Design review of an antibody Fv against a CENP-V/GFA domain-containing protein

The surface covered by this antibody Fv consisted mostly of loops, with a few strand residues among them and the target's C-terminal tail alongside. The target was a CENP-V/GFA domain-containing protein from Dothideomycetes. Every structure and binding outcome described here was predicted by computation, and none was measured in an assay.

Target sequence: MNGSCQCGSVKFTTPTTQPIRLYCCHCLHCQKQSTSAFGTSAIFPAFSLPKDAPVGLWVNKKTDSGKAMNCYFCKNCGSRIMHDRGIGTVSVKGGLLDGLDWNDGIHIWTKRAVVPIPQGAVTHEGQPPSNENKKPLHQANY

Starting design: VH: QVQLVQSGAEVKKPGASVKVSCKAFGYTFTDFSMHWVRQAPGQGLEWVGWIDLDNGDTNYAQKFQGRVTMTRDTSISTAYMELSRLRSDDTAVYYCARAANGKALFFIWGQGTMVTVSS VL: DIQMTQSPSSVSASVGDRVTIACRASESVNESLNWYQQRPGKAPQLLIYAVEYLESGVPSRFSGSGSGTDFTLTINSLQPEDFATYYCQQSKDESGTFGGGTKLEIK

A model of the two together, with the target as the first chain:
């Protein structure tokens, strides 16, 4: 799956054609990070942004999990691109990706939502159950 | 269909070189890295190294430094691994495997190329 | 270099059995630990990535667990097609170090 920052200076390709999960997160941190009603996170197997791209790093040490989170952004336009906690997956900011099916979006932290949640969406008032992260929503297409 | 197709089996004498090719189909070749992994008969998998298919940068396992060269030809979507000064313990099946940038996670594998080194 | 150790090196089991395979890293790989299946005469195939995520098309009888340095692959209710060799592999960095493999044979 192809993606880029707002200005196009950082371009990347994900390891799979579909995310493991797609989240619409209504927590306060995601509202601030996205400067919007909620943040979007597409979970992928871990990968690196291009070494030659203008990528900045902010290390967020104040996470709910207690693990430091590496927050990558474009130095030219400020787009937040991906979050990496040093685990086997990364969170790509969903608005940067081409071809996501937003009907697969799981709305989490809905107790803090400031906009209506779409009817029929899978929702959690807080964090999602860990078992829902084990299988892809769609089969990868080789 | 995403696919990696490797060149055919090779028989070489000690001291020779071998060059194995790996042609990519069904995706944008330069969007990924290519890794090489070998397997001696009856043995486990051994990582050889990688090449960045866009810029040509390489990284080799220490055991192969000075004997292995990885190259690519982007015009025909083909990666190459050349191993020189062959010896009998280089007899193995050599696989190419596609990985996303920066990580050795292999979603797509070639069919393998048997290289036999014998006197 | 990160070294990966698998145990056992081989196991004999019957169809329907439950099997566990252990993998240990010489240093923490966090959750960047993957499992591959190799059937005789075939290329390896990715089975599980990031400890616990099943690759597309992998049956739910396969599962992975662990963190840091100690990891386990579990196969519930073995099927005839599961008799193969299994490899763990770290992907924490740009190199990919494999475990020695575990051959699963029919009893």
């Amino acid at each position: 799956m192809n993606g880029s920052c707002q200005c196009g200076s950082v371009k990347f390709t994900t390891p799979t054609t579909q995310p493991i999960r797609l989240y619409c997160c209504h927590c306060l941190h995601c509202q601030k990070q996205s400067t919007s009603a909620f943040g979007t996170s597409a979970i992928f197997p871990a990968f690196s942004l291009p070494k030659d791209a203008p990528v900045g790093l902010w290390v967020n040490k104040k996470t709910d999990s207690g693990k430091a989170m590496n927050c990558y952004f474009c130095k030219n336009c400020g787009s937040r691109i991906m979050h990496d906690r040093g685990i086997g997956t990364v969170s790509v900011k969903g608005g940067l990706l081409d071809g996501l099916d937003w009907n697969d979006g799981i709305h989490i932290w809905t107790k803090r939502a400031v906009v209506p949640i779409p009817q029929g969406a899978v929702t959690h008032e807080g964090q999602p159950p860990s078992n829902e992260n084990k299988k892809p929503l769609h089969q990868a297409n080789y | 269909q995403v696919q990696l197709v490797q060149s055919g089996a090779e028989v070489k004498k000690p001291g020779a070189s071998v060059k194995v090719s790996c042609k990519a189909f069904g995706y944008t070749f330069t969007d990924f890295s290519m890794h090489w992994v070998r397997q001696a008969p009856g043995q486990g998998l051994e990582w050889v190294g990688w090449i960045d298919l866009d810029n040509g940068d390489t990284n080799y396992a220490q055991k192969f430094q000075g004997r292995v060269t990885m190259t690519r030809d982007t015009s025909i979507s083909t990666a190459y691994m050349e191993l020189s000064r062959l010896r009998s313990d280089d007899t193995a099946v050599y696989y190419c495997a596609r990985a996303a940038n920066g990580k050795a996670l292999f979603f797509i594998w070639g069919q393998g190329t048997m290289v036999t080194v014998s006197s | 270099d990160i070294q990966m150790t698998q145990s056992p090196s081989s196991v004999s089991a019957s169809v329907g059995d439950r099997v566990t395979i252990a993998c240990r890293a010489s240093e923490s790989v966090n959750e960047s630990l993957n499992w591959y299946q190799q059937r005789p005469g075939k290329a390896p195939q990715l089975l599980i990535y990031a400890v616990e995520y099943l690759e597309s098309g992998v049956p739910s009888r396969f599962s992975g667990s662990g963190s840091g340095t100690d990891f386990t692959l579990t196969i519930n209710s073995l099927q005839p097609e599961d008799f193969a060799t299994y490899y763990c592999q770290q992907s924490k960095d740009e190199s990919g170090t494999f475990g020695g493999g575990t051959k699963l044979e029919i009893k």

Binder residues are marked HC for the heavy chain or LC for the light chain, and unmarked residues belong to the target. Numbering is sequential along each chain and follows no antibody scheme.

In the starting model, CDR-H3 lay against P15, T16, P45, A46, S48 and the terminal Y142, while CDR-H1 met T13. The light chain covered I20, P45, the stretch from G86 to T89 and part of the tail, and it formed a salt bridge with K51. Each trial made one substitution in the incumbent, the best design up to that point.

Trial 1. HC G102→D put an acidic side chain on a CDR-H3 glycine that had only grazed target S48. Predicted affinity fell sharply, and the starting design remained the incumbent. The variant could not be placed on the target with confidence, so there were no new contacts to examine. Glycine takes little room and allows backbone angles that other residues resist, and the loop may have depended on either property.

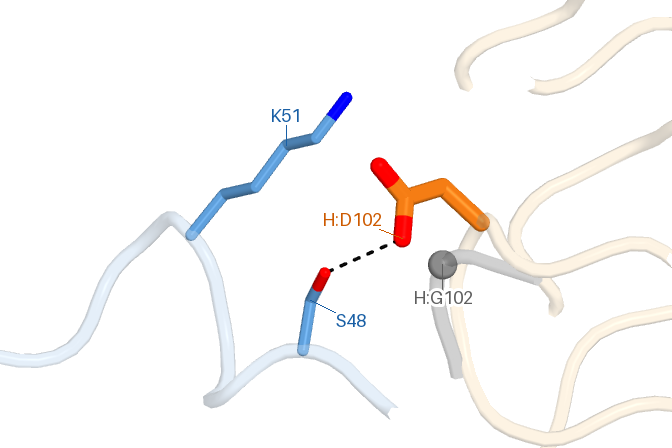
HC G102→D near target S48 and K51, with the old side chain in gray, the new one in orange and target residues in blue. These views use one predicted model apiece and draw its polar contacts as dashes; the description keeps to bonds found in a majority of the models.

Trial 2. LC E31→G removed a CDR-L1 glutamate that had rested against target I87. The variant was predicted to bind better and became the incumbent. The glycine made only light contact with G86, I87 and G88, so added packing did not explain the gain. A carboxylate pressed against a hydrophobic side chain may have been costly to strip of water, or glycine may have let CDR-L1 settle more comfortably.

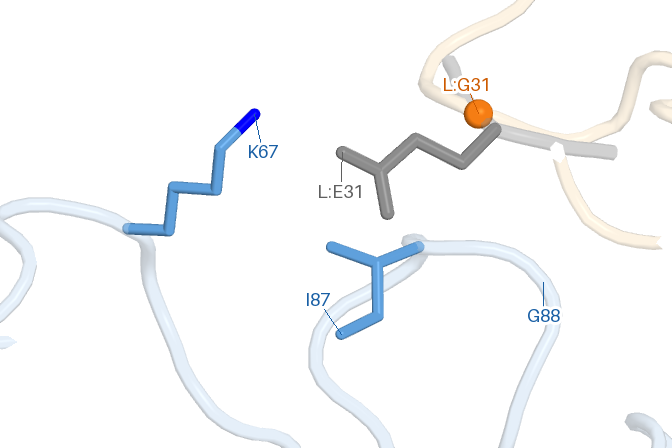
LC E31→G with target K67, I87 and G88.

Trial 3. LC Y49→M exchanged a framework tyrosine, which had packed against target I20 and P45, for a flexible hydrophobic side chain. The substitution was expected to hurt and was not kept. Methionine still reached P45 but lost I20. The broad, rigid ring probably spanned these nonpolar residues in a way that a narrow chain could not.

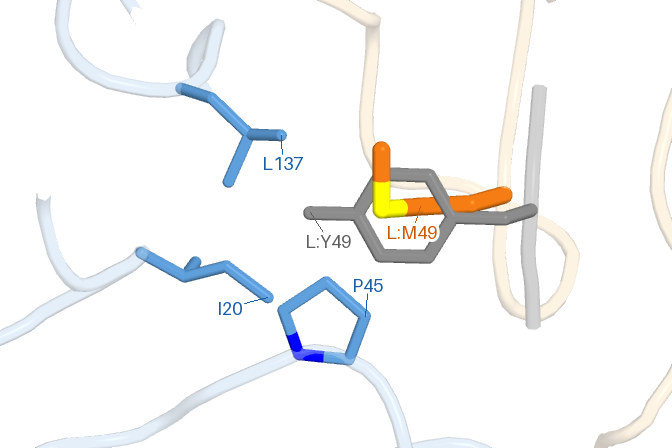
LC Y49→M with target I20, P45 and L137.

Trial 4. HC G102→Y placed an aromatic ring at the glycine that brushed target S48. This design was predicted to bind far worse than the incumbent and was set aside. No reliable bound arrangement emerged. Since a small charged residue and a large neutral one had fared alike, the likelier cause was lack of room or a backbone shape that needed glycine.

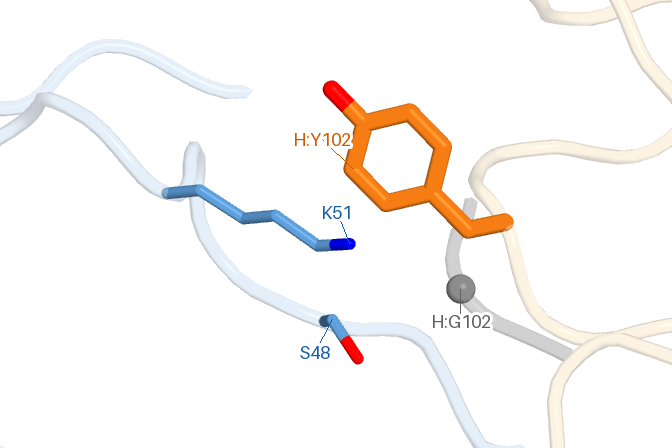
HC G102→Y with target S48 and K51.

Trial 5. HC N101→Q lengthened a CDR-H3 amide by one methylene. The asparagine had hydrogen-bonded to the backbone of target S48 through both its own backbone and its side chain. Predicted affinity fell, and the incumbent stood. Glutamine preserved the bond between the backbones but lost the one from the side chain. As the chemical group was the same, reach and geometry appeared to be what mattered.

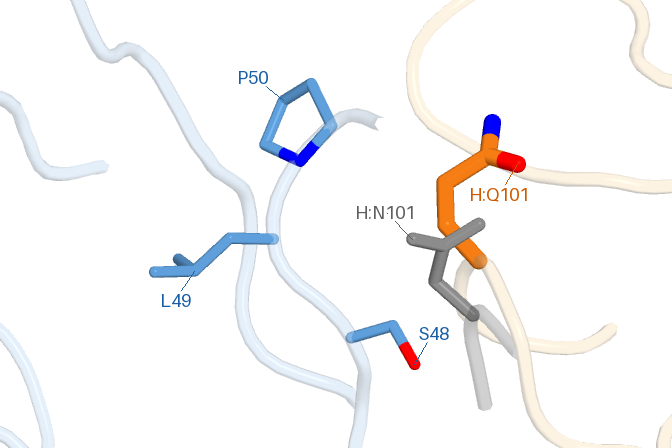
HC N101→Q with target S48, L49 and P50.

Trial 6. LC A50→S added a hydroxyl to a CDR-L2 alanine that sat against target G88. The variant was predicted to bind worse, so alanine stayed. Serine kept the packing and even gained a hydrogen bond to the G88 backbone, which left the result unexplained by the contacts alone. Possibly the new bond did not repay the cost of taking the hydroxyl out of water.

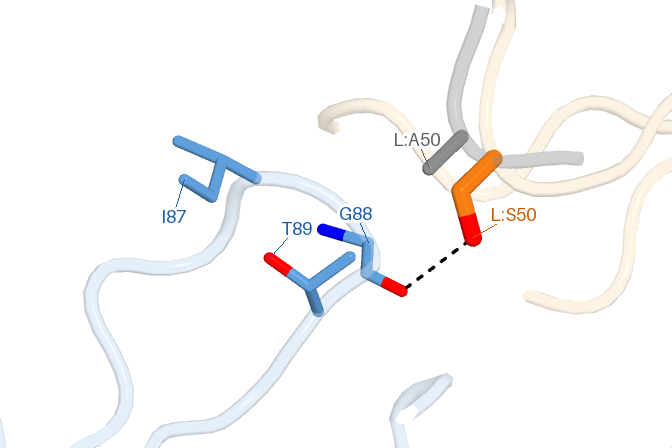
LC A50→S with target I87, G88 and T89.

Trial 7. LC Y53→A cut back a CDR-L2 tyrosine that had lain against target I20, T89 and K134. A large fall in predicted affinity followed, and the substitution was discarded. The modelling gave no trustworthy complex. A methyl group could hardly cover the surface that the ring had, which suggested that this packing was a main support of the interface.

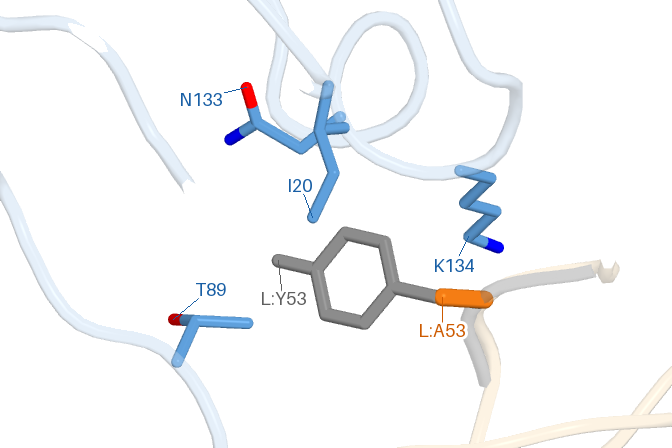
LC Y53→A, laid onto the earlier design's pose, with target I20, T89, N133 and K134.

Trial 8. HC N101→S put a shorter polar residue in place of the asparagine bonded to the target S48 backbone. This was expected to hurt, and asparagine was retained. As with glutamine, the bond between the backbones survived while the side-chain bond disappeared. Elsewhere, LC S56 gained a hydrogen bond to Q139 and LC E94 regained the starting design's salt bridge with K51, but these did not make up the difference. With both a longer and a shorter replacement falling behind, asparagine seemed to have the length this site needed.

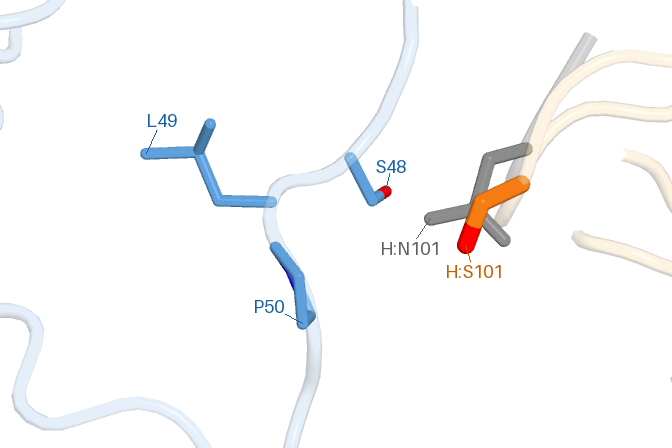
HC N101→S with target S48, L49 and P50.

Trial 9. HC F107→Q introduced a polar amide where a CDR-H3 phenylalanine had nestled among target P15, T16, P45 and Y142. Predicted affinity dropped steeply, leaving the incumbent in place. The variant had no dependable position on the target. Proline and tyrosine rings are good partners for an aromatic side chain, and glutamine probably offered too little nonpolar surface to hold them.

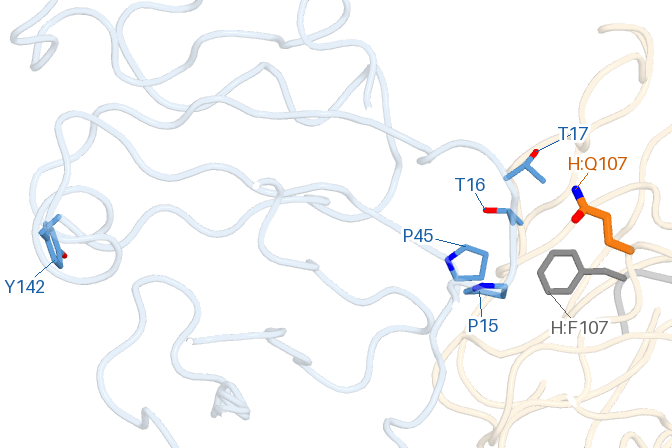
HC F107→Q with target P15, T16, T17, P45 and Y142.

Trial 10. HC F107→L replaced the same ring, between the target's prolines, T16 and Y142, with a smaller aliphatic group. The design was predicted to bind worse and was not carried forward. Leucine held on to P15 and Y142 but lost T16 and P45, and a new hydrogen bond from HC R98 to the P15 backbone did not compensate. The setback was milder than with glutamine, suggesting that hydrophobic character supplied part of what the site needed and the ring's size and shape supplied the rest.

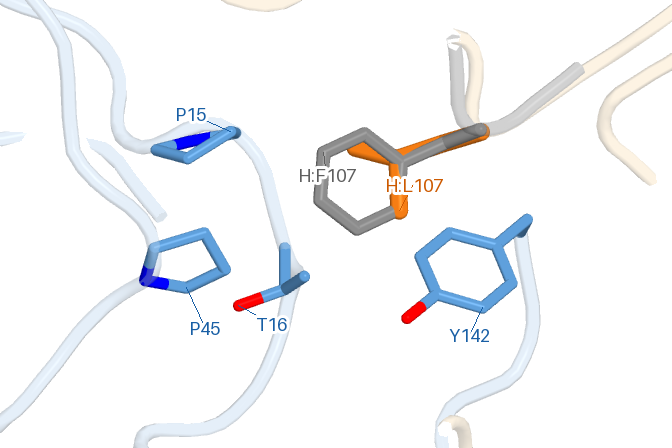
HC F107→L with target P15, T16, P45 and Y142.

Trial 11. HC F32→T put a small, branched residue in place of a CDR-H1 phenylalanine that, in the incumbent, only skimmed target T13, T14 and P15. The substitution was expected to hurt badly and was dropped. No convincing binding mode was found, and the loss of such faint contacts did not account for so large an effect. The ring may have braced the heavy-chain loops in their binding shape.

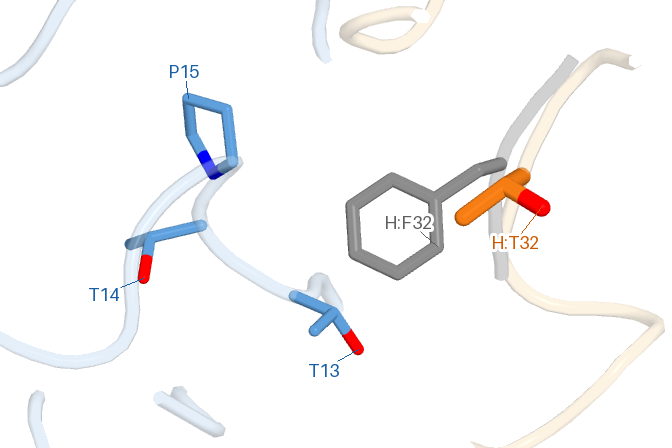
HC F32→T with target T13, T14 and P15.

Trial 12. HC L105→W enlarged a CDR-H3 leucine that had made glancing contact with target P45. The variant was predicted to bind far worse, and leucine was kept. Its placement on the target was too uncertain to assign contacts. The bulky indole may have crowded the target or neighbouring binder residues, since light contact need not mean that there is space to fill.

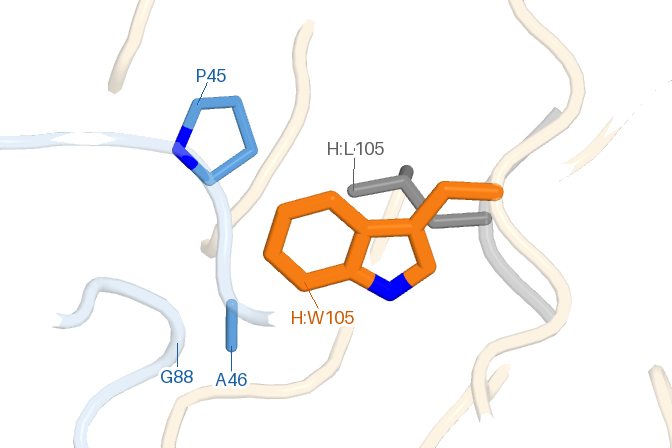
HC L105→W with target P45, A46 and G88.

Trial 13. LC S32→N gave a longer, amide-bearing side chain to a CDR-L1 position where serine had scarcely reached target G88. Predicted affinity rose, and this design, which also carried LC E31→G, became the incumbent. The asparagine hydrogen-bonded to the backbone at G86 and G88. Glycines leave their backbone accessible, and the amide probably had the reach to use polar groups that serine had missed.

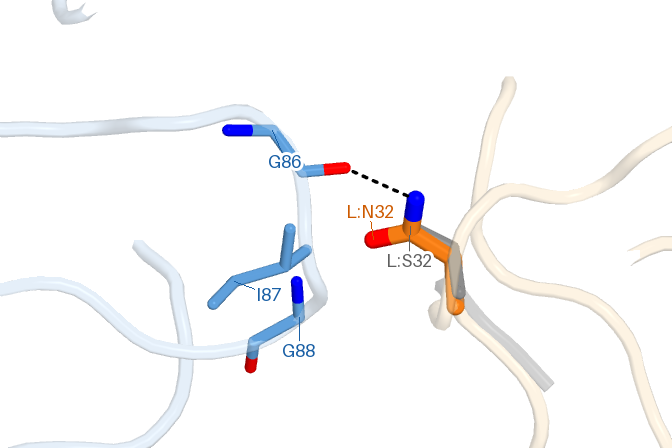
LC S32→N with target G86, I87 and G88.

Trial 14. HC A100→L added hydrophobic bulk to a CDR-H3 alanine that rested on target P15. The result was a steep fall in predicted affinity, and the incumbent was unchanged. The complex could no longer be modelled with confidence. Alanine probably already filled the available space, so leucine may have pushed the loop away and disturbed the adjacent pairing of HC N101 with S48.

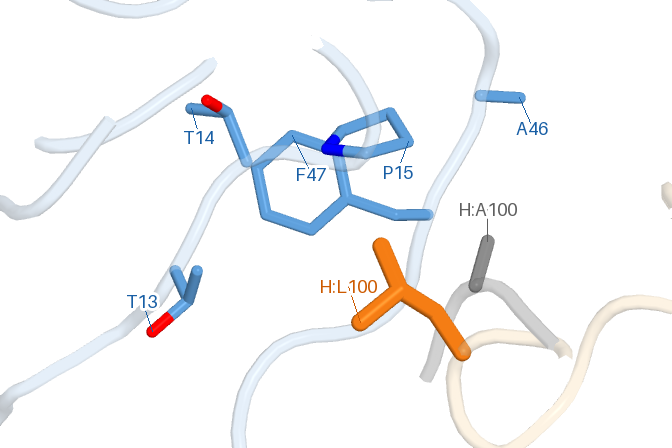
HC A100→L with target T13, T14, P15, A46 and F47.

Trial 15. LC E55→G removed a CDR-L2 glutamate that had bonded to and packed against target Y142 in the starting model but had no persistent target contact in the incumbent. The substitution was expected to help and was carried forward. Glycine itself only brushed Q139 and Y142, and the larger changes lay around it. HC R98 now packed against Y142 and hydrogen-bonded to its backbone, and the backbone of LC S56 also bonded to Y142, while HC F107 lost contact with T16. Removing an underused charged side chain may have let the tail settle between the chains.

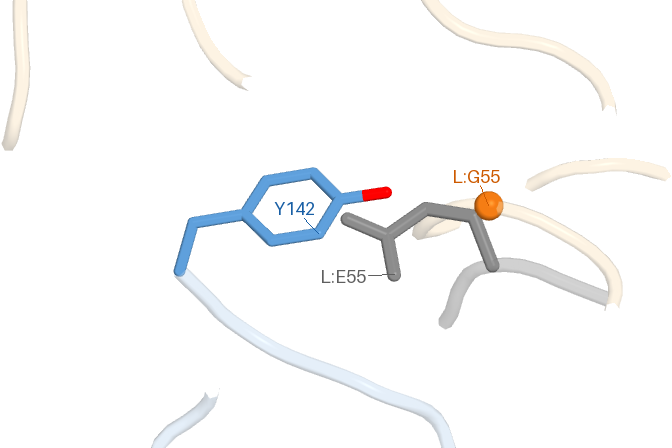
LC E55→G with target Y142.

The best design overall came from trial 15 and combined LC E31→G, LC S32→N and LC E55→G with an unchanged heavy chain. It was predicted to bind far better than the starting design, and its interface was modelled with confidence.

Final design: VH: QVQLVQSGAEVKKPGASVKVSCKAFGYTFTDFSMHWVRQAPGQGLEWVGWIDLDNGDTNYAQKFQGRVTMTRDTSISTAYMELSRLRSDDTAVYYCARAANGKALFFIWGQGTMVTVSS VL: DIQMTQSPSSVSASVGDRVTIACRASESVNGNLNWYQQRPGKAPQLLIYAVEYLGSGVPSRFSGSGSGTDFTLTINSLQPEDFATYYCQQSKDESGTFGGGTKLEIK

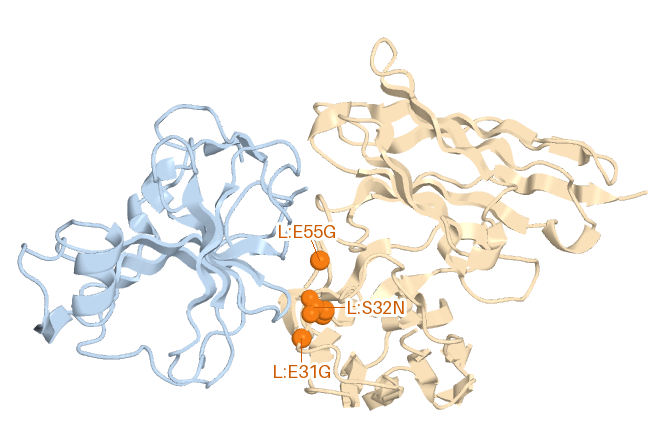
The whole final complex, with the target in pale blue, the binder in pale orange and the side chains that differ from the start as orange spheres.

For this target, the predictions favored aromatic rings on the nonpolar patches: phenylalanine at HC 107 against P15, P45 and Y142, tyrosine at LC 49 across I20 and P45, and tyrosine at LC 53 against I20 and T89. Every nonaromatic replacement tried at these positions lowered predicted affinity, even the hydrophobic ones. Phenylalanine was also strongly preferred to threonine at HC 32, despite its modest contact near P15.

At the target's exposed backbone, the predictions favored asparagine, with HC N101 bonding to S48 and LC N32 to G86 and G88. An added hydrogen bond was not enough in itself, as alanine was preferred to serine at LC 50. Glycine was favored over glutamate at LC 31 beside I87 and at LC 55 beside the tail, where HC R98, HC I108 and LC S56 helped to hold Y142.

The predictions argued against adding bulk to CDR-H3 at HC A100, HC G102 or HC L105. The binder they favored kept that loop compact, preserved its aromatic contacts, and met the target's glycine-rich loop and tail with small, uncharged residues at the light-chain positions tested there.